# Side-chain substitutions in a nanobody against a Rhodobacterales thioesterase domain

The nanobody covered a stretch of β-sheet and an adjoining loop on a thioesterase domain-containing protein from Rhodobacterales. The strands offered a mixture of charged, polar and small hydrophobic side chains, while the loop presented two acidic residues, a threonine and a glycine.

Target sequence: MSADKTGIAREFMDSIPQARALRLELLEVTDGAAVLRLPYDPEIVGDPETGVIHGGAVSTLMDSCCGTAVIAHPGNPGATATISLRIDYLRAAAPGQAVTARAECFHVTRSVAFVRATAHDDETGCPVAMATGTFTVEARQ

Starting nanobody (VHH): QLQLVESGGGLVQAGGSMRLSCAASRNVDLPVAGWHRQAPGKQRELVAKIFFDYLDYADSVKGRFTISRDNTKNTVYLQMNSLKVEDTAVYYCAAASADDLEGYWGQGTQVTVSS

Backbone model:
Amino acid sequence: MSADKTGIAREFMDSIPQARALRLELLEVTDGAAVLRLPYDPEIVGDPETGVIHGGAVSTLMDSCCGTAVIAHPGNPGATATISLRIDYLRAAAPGQAVTARAECFHVTRSVAFVRATAHDDETGCPVAMATGTFTVEARQ
Amino acid sequence: QLQLVESGGGLVQAGGSMRLSCAASRNVDLPVAGWHRQAPGKQRELVAKIFFDYLDYADSVKGRFTISRDNTKNTVYLQMNSLKVEDTAVYYCAAASADDLEGYWGQGTQVTVSS
């Protein structure tokens, strides 16, 4: 079951050019949930003086993680795309640290999946960002 | 308000074992929790974390340390085996509560590894 979901998740992530460009790592996938990591890459930084990761990299991590959670849902949509994603940036991620996100698809209707996500760097007591959103759901054939 | 209380630190000989505990002051889920350490003159570093069901470790402790959680006791543990003098530090527990967006830190517990 989870090995089957892992293959589907990797294929989905491989289909996203931005996820490949950021070298996003699939750490875990379960029924309706996924954990992804954005490795720290100095070439990704938004501020050359501080090394702070650009918010766009964090948003790509969270969007990819949410889509992966939808694909992994037991209702198993054949394909998904983002309808809406609201990301609240609570603080800058610490320079030199990877950012890890978990997303959960917590509800699926016939055509819409509902997701939530959180992202942390090494600071386990304080999230970097939180998200909620909706994704399209295609019925599998 | 939530408090995290570390216990289990102390003096141990190199090669020995020690288990640290981090108990929450009330019944609450801690989906994100971790152990951090700070040696004298060094920056605080993440040692091990629980990120929902995902566990991760600093390279320097992989294979020697194990993080775990007991939800019935609202407690996070760090089992430290094959201890080295380099593991000497103040160890801190830090967690994010499921029922609010606040992060919490414990007071720290000293671990001293003698040769």
């Amino acid at each position: 079951m989870s090995a089957d979901k892992t293959g589907i998740a990797r294929e989905f992530m491989d289909s996203i050019p931005q996820a490949r460009a950021l070298r996003l790592e699939l750490l875990e996938v379960t029924d309706g949930a996924a954990v992804l990591r954005l490795p720290y890459d100095p070439e990704i930084v938004g501020d050359p003086e501080t090394g702070v990761i650009h918010g766009g990299a964090v948003s790509t991590l969270m969007d990819s993680c949410c889509g992966t959670a939808v694909i992994a849902h037991p209702g198993n949509p054949g394909a998904t795309a983002t309808i809406s994603l609201r990301i609240d940036y609570l603080r800058a991620a610490a320079p030199g640290q990877a950012v890890t996100a978990r997303a959960e698809c917590f509800h699926v209707t016939r055509s819409v999946a509902f997701v939530r996500a959180t992202a942390h760097d090494d600071e386990t007591g304080c999230p970097v960002a939180m998200a909620t959103g909706t994704f399209t759901v295609e019925a599998r054939q | 308000q939530l408090q995290l209380v570390e216990s289990g630190g102390g003096l141990v000989q190199a090669g020995g074992s020690m288990r640290l505990s981090c108990a929450a002051s009330r019944n609450v889920d801690l989906p994100v929790a971790g152990w951090h350490r700070q040696a004298p003159g060094k920056q605080r570093e993440l040692v091990a974390k629980i990120f929902f069901d995902y566990l991760d470790y600093a390279d320097s402790v992989k294979g020697r340390f194990t993080i775990s959680r007991d939800n019935t006791k609202n407690t996070v543990y760090l089992q430290m085996n094959s201890l080295k003098v380099e593991d000497t530090a103040v160890y801190y527990c830090a967690a994010a509560s499921a029922d609010d967006l606040e992060g919490y830190w414990g007071q720290g517990t000293q671990v001293t590894v003698s040769s």

Numbering is sequential along each chain and follows no antibody scheme. All structures and effects on binding were computed from a model of the interface, not measured.

Initially, the binder's CDR2 lay across the strands, while CDR1, CDR3 and several framework residues gathered around the target loop from Asp122 to Gly125. Each trial altered the best design so far, called the template, and was judged against it.

## Trial 1: Pro31Asp and Phe51Val

Pro31 in CDR1 had no steady partner, whereas Phe51 in CDR2 rested on target Val35, Thr100, Ala101, Arg102 and His120. Pro31Asp with Phe51Val was expected to weaken binding greatly, and the template stayed. The variant could not be placed reliably, so no new contacts were available to explain the loss.

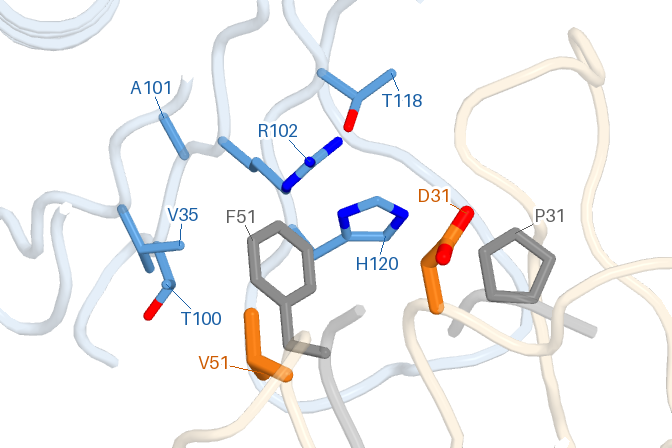
Phe51Val and Pro31Asp, with old side chains gray, new ones orange and target residues, including Val35, Arg102 and His120, blue. Only one of the repeated predictions is pictured each time, with dashes for its possible hydrogen bonds; only those that persist from model to model count as bonds in the text.

## Trial 2: Ala33His and Ala94Thr

Binder Ala33 grazed target Thr124, and Ala94 made a backbone hydrogen bond to it. Against Ala33His with Ala94Thr, the template was predicted to remain much the better binder. No dependable pose emerged; larger side chains may have crowded the target loop.

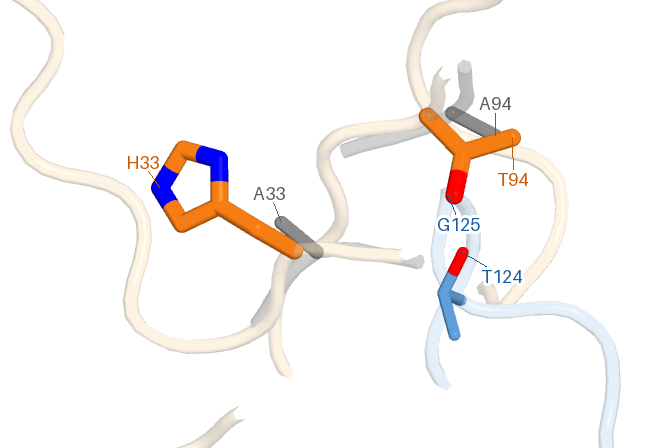
Ala94Thr and Ala33His, laid onto the earlier pose beside target Thr124 and Gly125.

## Trial 3: Pro31Asp and Glu102Gln

Binder Pro31 lacked a stable contact, and Glu102 in CDR3 only brushed target Gly125. With Pro31Asp and Glu102Gln, the nanobody was expected to bind more tightly, and it became the template.

Neither new side chain gained a partner, although binder Leu101 moved from target Met130 to Leu90. The contacts offered no clear explanation for the improvement.

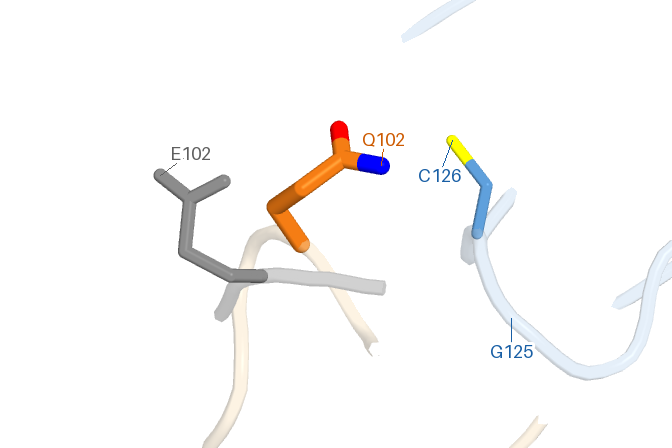
Glu102Gln near target Gly125 and Cys126.

## Trial 4: Phe52Met and Ala96Gly

Binder Phe52 lay against target Arg102 and Thr118, while Ala96 skimmed Thr124. Introduced together, Phe52Met and Ala96Gly were a large predicted setback and were dropped. The binding mode was uncertain. Losing a flat ring against arginine, or loosening CDR3 with glycine, could each have contributed.

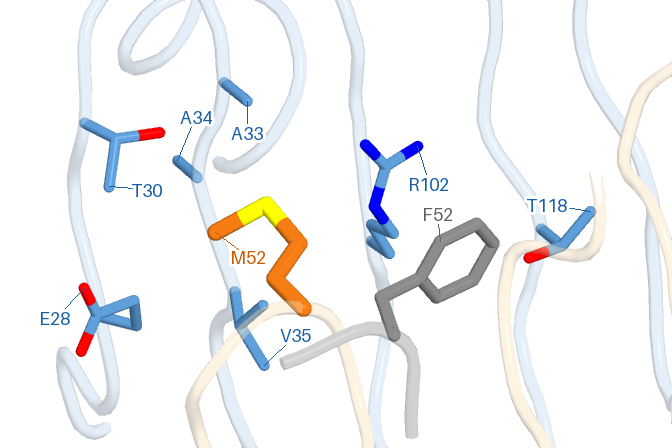
Phe52Met among target Ala33, Val35, Arg102 and Thr118.

## Trial 5: Phe51Val and Asp53Arg

Binder Phe51 covered the sheet around target Val35, Arg102 and His120, and Asp53 sat near the like charge of target Glu28. Phe51Val with Asp53Arg was expected to improve binding, and both were carried forward.

Val51 kept only target Val35 and Arg102, while Arg53 made a backbone hydrogen bond to Glu28. Binder Asp31 now packed against target Arg102, formed a salt bridge with it and hydrogen-bonded to Thr118. In exchange, binder Gly34 lost its hydrogen bond to Thr124, Phe52 its packing on Thr118, and Asp56 its salt bridge to Arg37.

Asp31 and Val51 had fared badly together in trial 1, when the binder still carried Asp53 and Glu102. Their value therefore seemed to depend on context, perhaps on relief of the repulsion at target Glu28.

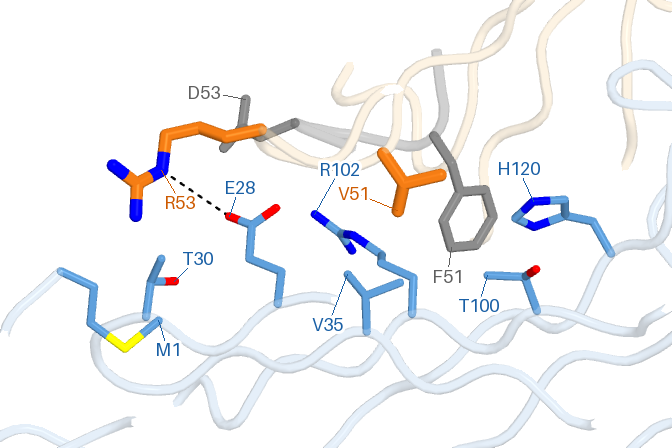
Phe51Val and Asp53Arg with target Glu28, Val35, Arg102 and His120.

## Trial 6: Ala95His and Asp99Trp

In CDR3, Ala95 lightly touched target Thr124 and Gly125, and Asp99 formed a salt bridge with Arg116. The template was predicted to bind far better than the Ala95His, Asp99Trp variant and was retained.

Trp99 packed against target Phe106 and Arg116 but could not pair charges. Binder Asp31 also lost Thr118 and approached the like charge of target Glu104. The added packing probably failed to repay these polar costs.

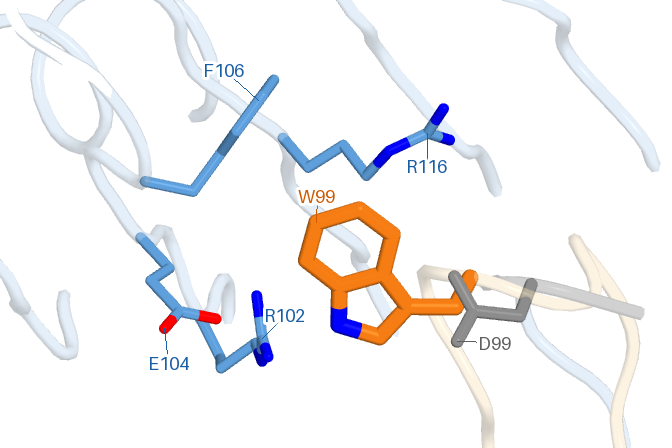
Asp99Trp beside target Glu104, Phe106 and Arg116.

## Trial 7: Lys49Ser and Tyr54His

Binder Lys49 hydrogen-bonded to target Thr100 and His120 and leaned on Thr124. Binder Tyr54 covered Leu27 and Glu28, with a backbone hydrogen bond to Glu28 and a further hydrogen bond to Arg37. With Lys49Ser and Tyr54His, the nanobody was expected to bind much less tightly, and neither was kept. Its placement was unresolved, but the shorter side chains plausibly fell short of their partners.

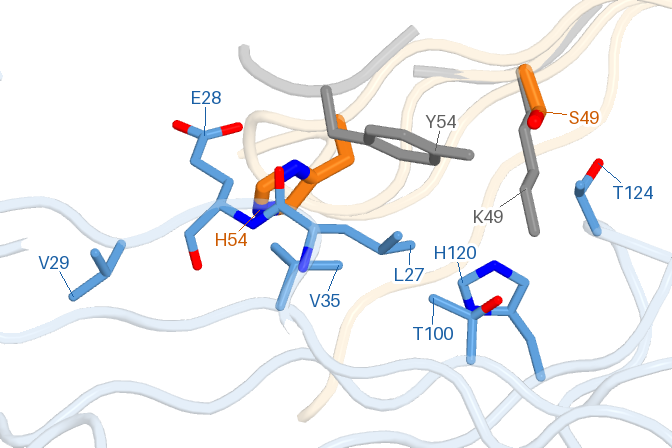
Tyr54His and Lys49Ser, overlaid on the earlier pose with target Leu27, Glu28, Thr100 and His120.

## Trial 8: Ala96Leu and Gln102Met

Binder Ala96 sat against target Pro127, and Gln102 grazed Pro127 and Met130. Ala96Leu with Gln102Met was a predicted setback, leaving the template unchanged.

Leu96 reached target His120, Thr124, Gly125 and Pro127, while Met102 only brushed Met130. However, binder Asp31 lost Thr118, and Ala94 lost its backbone hydrogen bond to Thr124. The added bulk may have nudged the binder out of register.

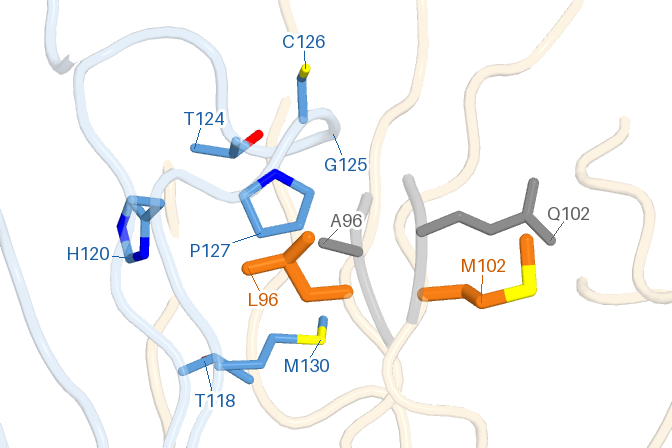
Ala96Leu and Gln102Met near target His120, Thr124, Pro127 and Met130.

## Trial 9: Ala33Val and Tyr54Leu

Binder Ala33 just reached target Thr124, while Tyr54 engaged Leu27, Glu28 and Arg37. Ala33Val with Tyr54Leu was expected to weaken binding sharply and was discarded. No reliable complex resulted. Leucine lacks tyrosine's ring and hydroxyl, a plausible cost, though valine might also have crowded the loop.

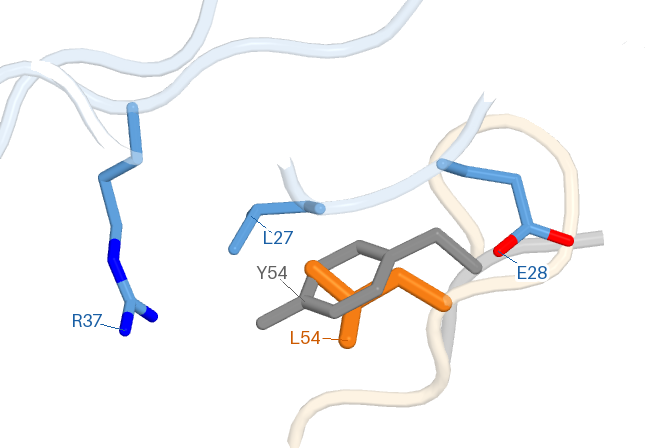
Tyr54Leu with target Leu27, Glu28 and Arg37.

## Trial 10: Asp56Glu and Gly103Phe

Binder Asp56 made glancing contact with target Arg37, as Gly103 did with Gly125 and Pro127. Compared with Asp56Glu plus Gly103Phe, the template remained by far the better predicted binder. The variant had no convincing pose. A phenyl ring so near the target loop seemed the likelier culprit, but the pairing left that open.

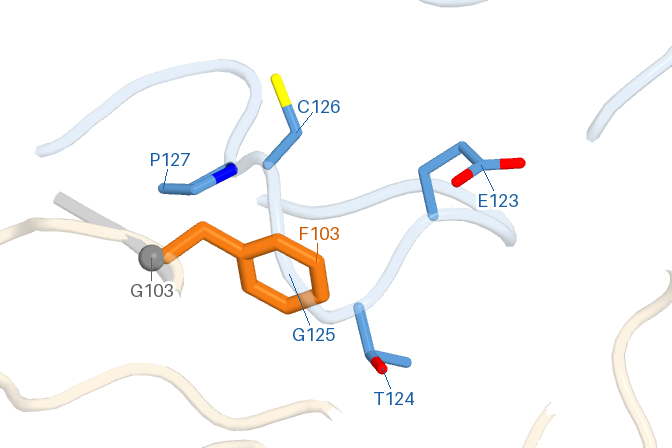
Gly103Phe, laid onto the earlier pose along target Glu123 to Pro127.

## Trial 11: Asp31Tyr and Tyr104Gln

Binder Asp31 bridged target Arg102 and Thr118, and Tyr104 skimmed Gly125. With Asp31Tyr and Tyr104Gln, the nanobody was expected to bind far less tightly, so the template stood. The pose was indeterminate, but tyrosine could not have preserved the salt bridge, which may explain part of the loss.

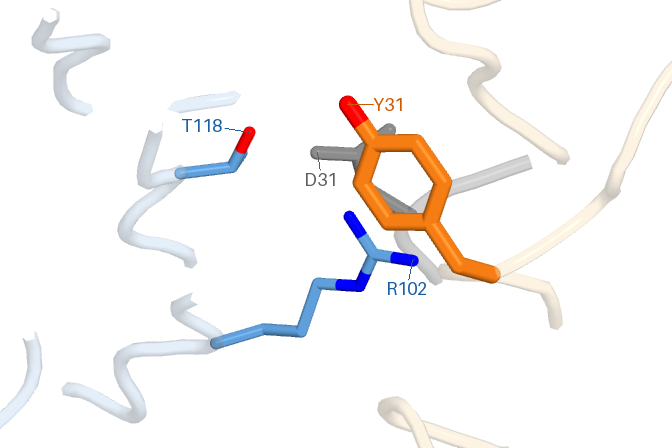
Asp31Tyr, overlaid on the earlier pose beside target Arg102 and Thr118.

## Trial 12: Asp31Pro and Ala98Gly

Binder Asp31 held target Arg102 and Thr118, while Ala98 scarcely met Thr118 and Met130. Introduced into the template, Asp31Pro and Ala98Gly were a large predicted setback and were not retained.

Pro31 only grazed target Arg102, and Gly98 had no steady partner. Binder Lys49 traded its hydrogen bonds for a salt bridge to target Asp122, Val51 shifted from Arg102 to Thr100, and Gly34 regained its bond to Thr124. This suggested that Asp31 had helped position the binder on the sheet, although the glycine could also have mattered.

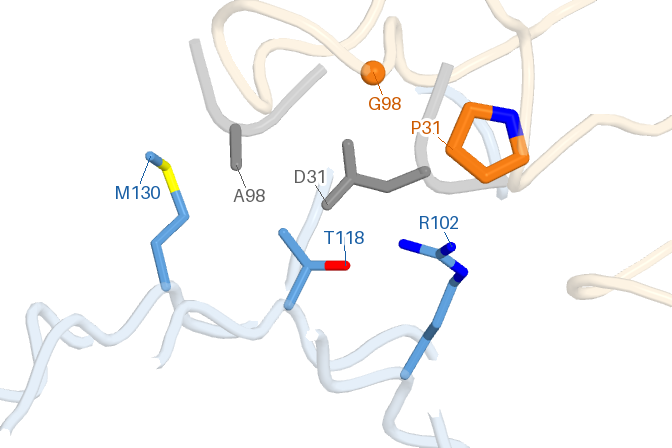
Asp31Pro and Ala98Gly with target Arg102, Thr118 and Met130.

## Trial 13: Phe52Asp and Arg53Met

Binder Phe52 covered target Ala33, Val35 and Arg102, and Arg53 made its backbone hydrogen bond to Glu28. Phe52Asp with Arg53Met was expected to weaken binding greatly and was set aside.

Asp52 gained a salt bridge to target Arg102 but left Ala33 and Val35, and Met53 merely packed against Glu28. Binder Asp31 lost Thr118, and Ala94 its bond to Thr124. Apparently the new charge pair could not replace the hydrophobic cover and hydrogen bonds.

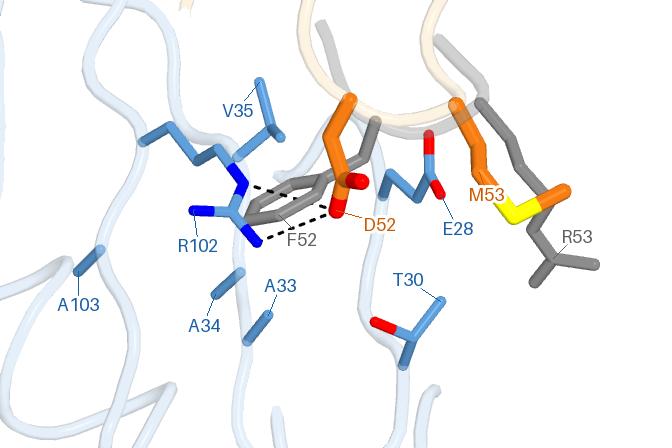
Phe52Asp and Arg53Met among target Glu28, Ala33, Val35 and Arg102.

## Trial 14: Arg53Asp and Asp56Ser

Binder Arg53 was hydrogen-bonded to target Glu28, and Asp56 brushed Arg37. The template was predicted to far outperform the Arg53Asp, Asp56Ser variant and was kept. No trustworthy pose emerged. As in trial 1, Asp53 accompanied Asp31 and Val51, consistent with a penalty for placing an acid near target Glu28.

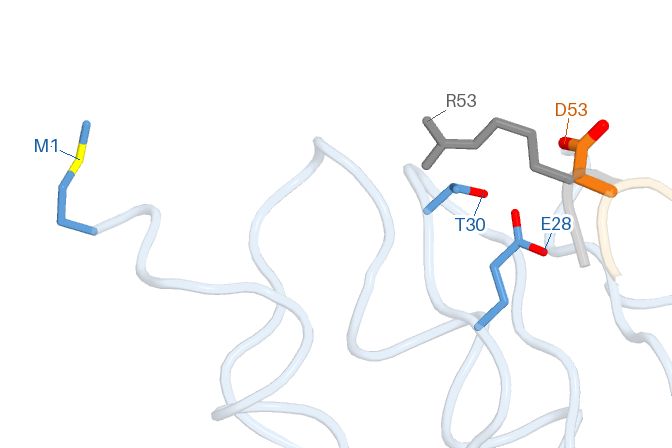
Arg53Asp near target Met1, Glu28 and Thr30.

## Trial 15: Val51Ala and Ala95Leu

Binder Val51 rested on target Val35 and Arg102, and Ala95 skirted Thr124 and Gly125. With Val51Ala and Ala95Leu, the nanobody was expected to bind much less tightly, and both were dropped. It could not be positioned with confidence; alanine may have been too small for the sheet, or leucine too large beside the loop.

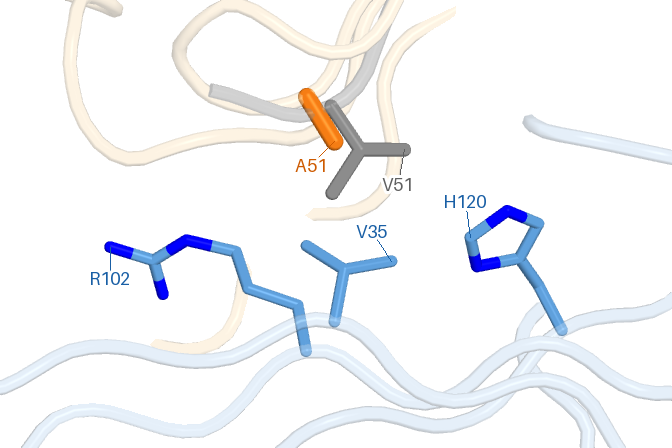
Val51Ala with target Val35, Arg102 and His120.

## Trial 16: Lys49Ser and Asp99Glu

Binder Lys49 linked target Thr100, His120 and Thr124, while Asp99 paired with Arg116. Lys49Ser with Asp99Glu was a major predicted setback, and the template stayed. The geometry was unresolved. Because glutamate preserved the charge, suspicion fell on the lost lysine, though neither this trial nor trial 7 isolated it.

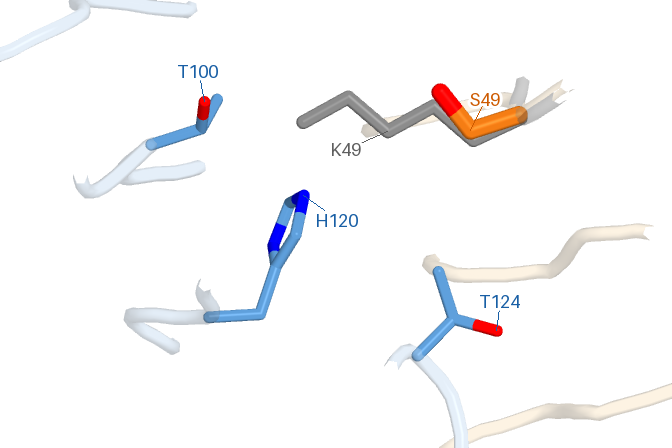
Lys49Ser, laid onto the earlier pose with target Thr100, His120 and Thr124.

## Trial 17: Ala96Gly and Gly103Ala

Binder Ala96 lay against target Pro127, and Gly103 lightly touched Gly125 and Pro127. Ala96Gly with Gly103Ala was expected to weaken binding severely and was not adopted. There was no reliable pose to inspect. Removing one methyl group and adding another might have changed the backbone shape that CDR3 preferred.

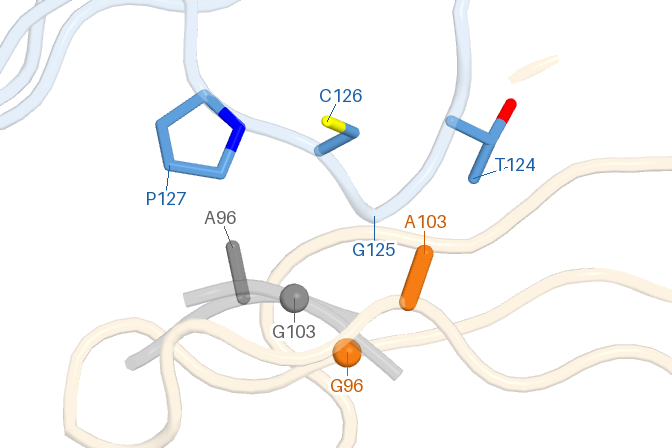
Gly103Ala and Ala96Gly along target Thr124 to Pro127.

## Trial 18: Asp31Trp and Gly34His

Binder Asp31 engaged target Arg102 and Thr118, and Gly34 grazed Thr124. Against Asp31Trp with Gly34His, the template remained much the stronger predicted binder. The variant found no convincing placement, perhaps because tryptophan removed the salt bridge or histidine obstructed the loop.

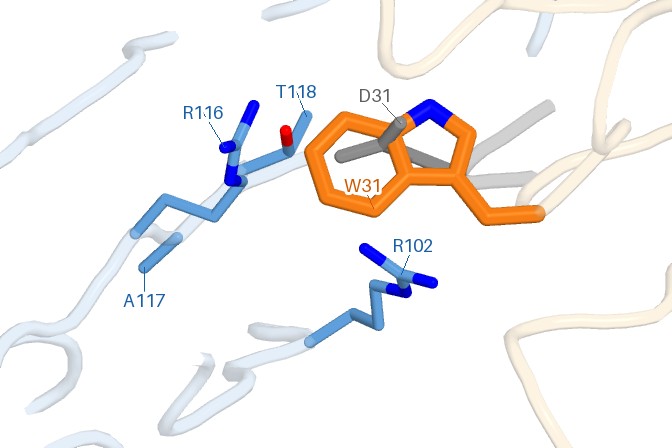
Asp31Trp, overlaid on the earlier pose near target Arg102, Arg116 and Thr118.

## The design with Pro31Asp, Phe51Val, Asp53Arg and Glu102Gln

The best design was the template from trial 5, which included the substitutions from trial 3. It was predicted to bind far better than the starting nanobody, with moderate confidence in its modelled interface.

Final sequence: QLQLVESGGGLVQAGGSMRLSCAASRNVDLDVAGWHRQAPGKQRELVAKIVFRYLDYADSVKGRFTISRDNTKNTVYLQMNSLKVEDTAVYYCAAASADDLQGYWGQGTQVTVSS

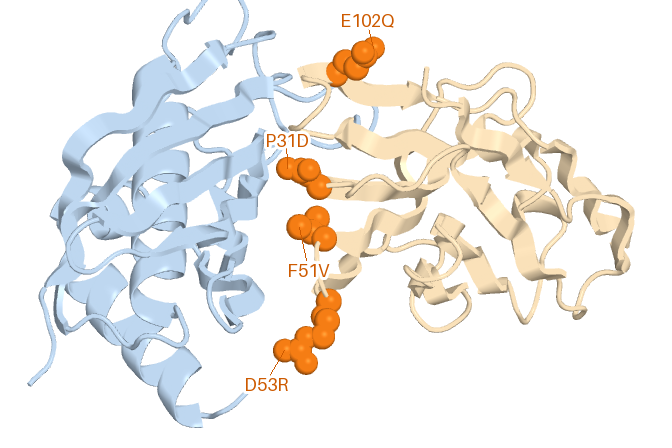
The whole final complex, with the target pale blue, the binder pale orange and side chains that differ from the start as orange spheres.

## What this target wants from a binder

On the sheet, the predictions favored complementary charges: aspartates at binder positions 31 and 99 facing target Arg102 and Arg116, and arginine over aspartate at 53, near target Glu28. They also favored hydrophobic cover of target Val35 and Arg102 by binder Val51 and Phe52, a long hydrogen-bond donor such as lysine at 49 for target Thr100 and His120, and tyrosine at 54 for target Leu27, Glu28 and Arg37.

Around the target loop, they favored small binder residues: alanine at 33 and 94 to 96, and glycine at 34 and 103. Binder Val32, His36, Arg44, Leu46 and Trp105 also held this loop, and Leu101 covered target Met130, but none of these was varied.

The predictions argued against bulk beside the loop, new glycines in CDR3, and trading established hydrogen bonds or salt bridges for extra packing. Because the substitutions came in pairs, these preferences remained inferences, and each may depend on the rest of the sequence.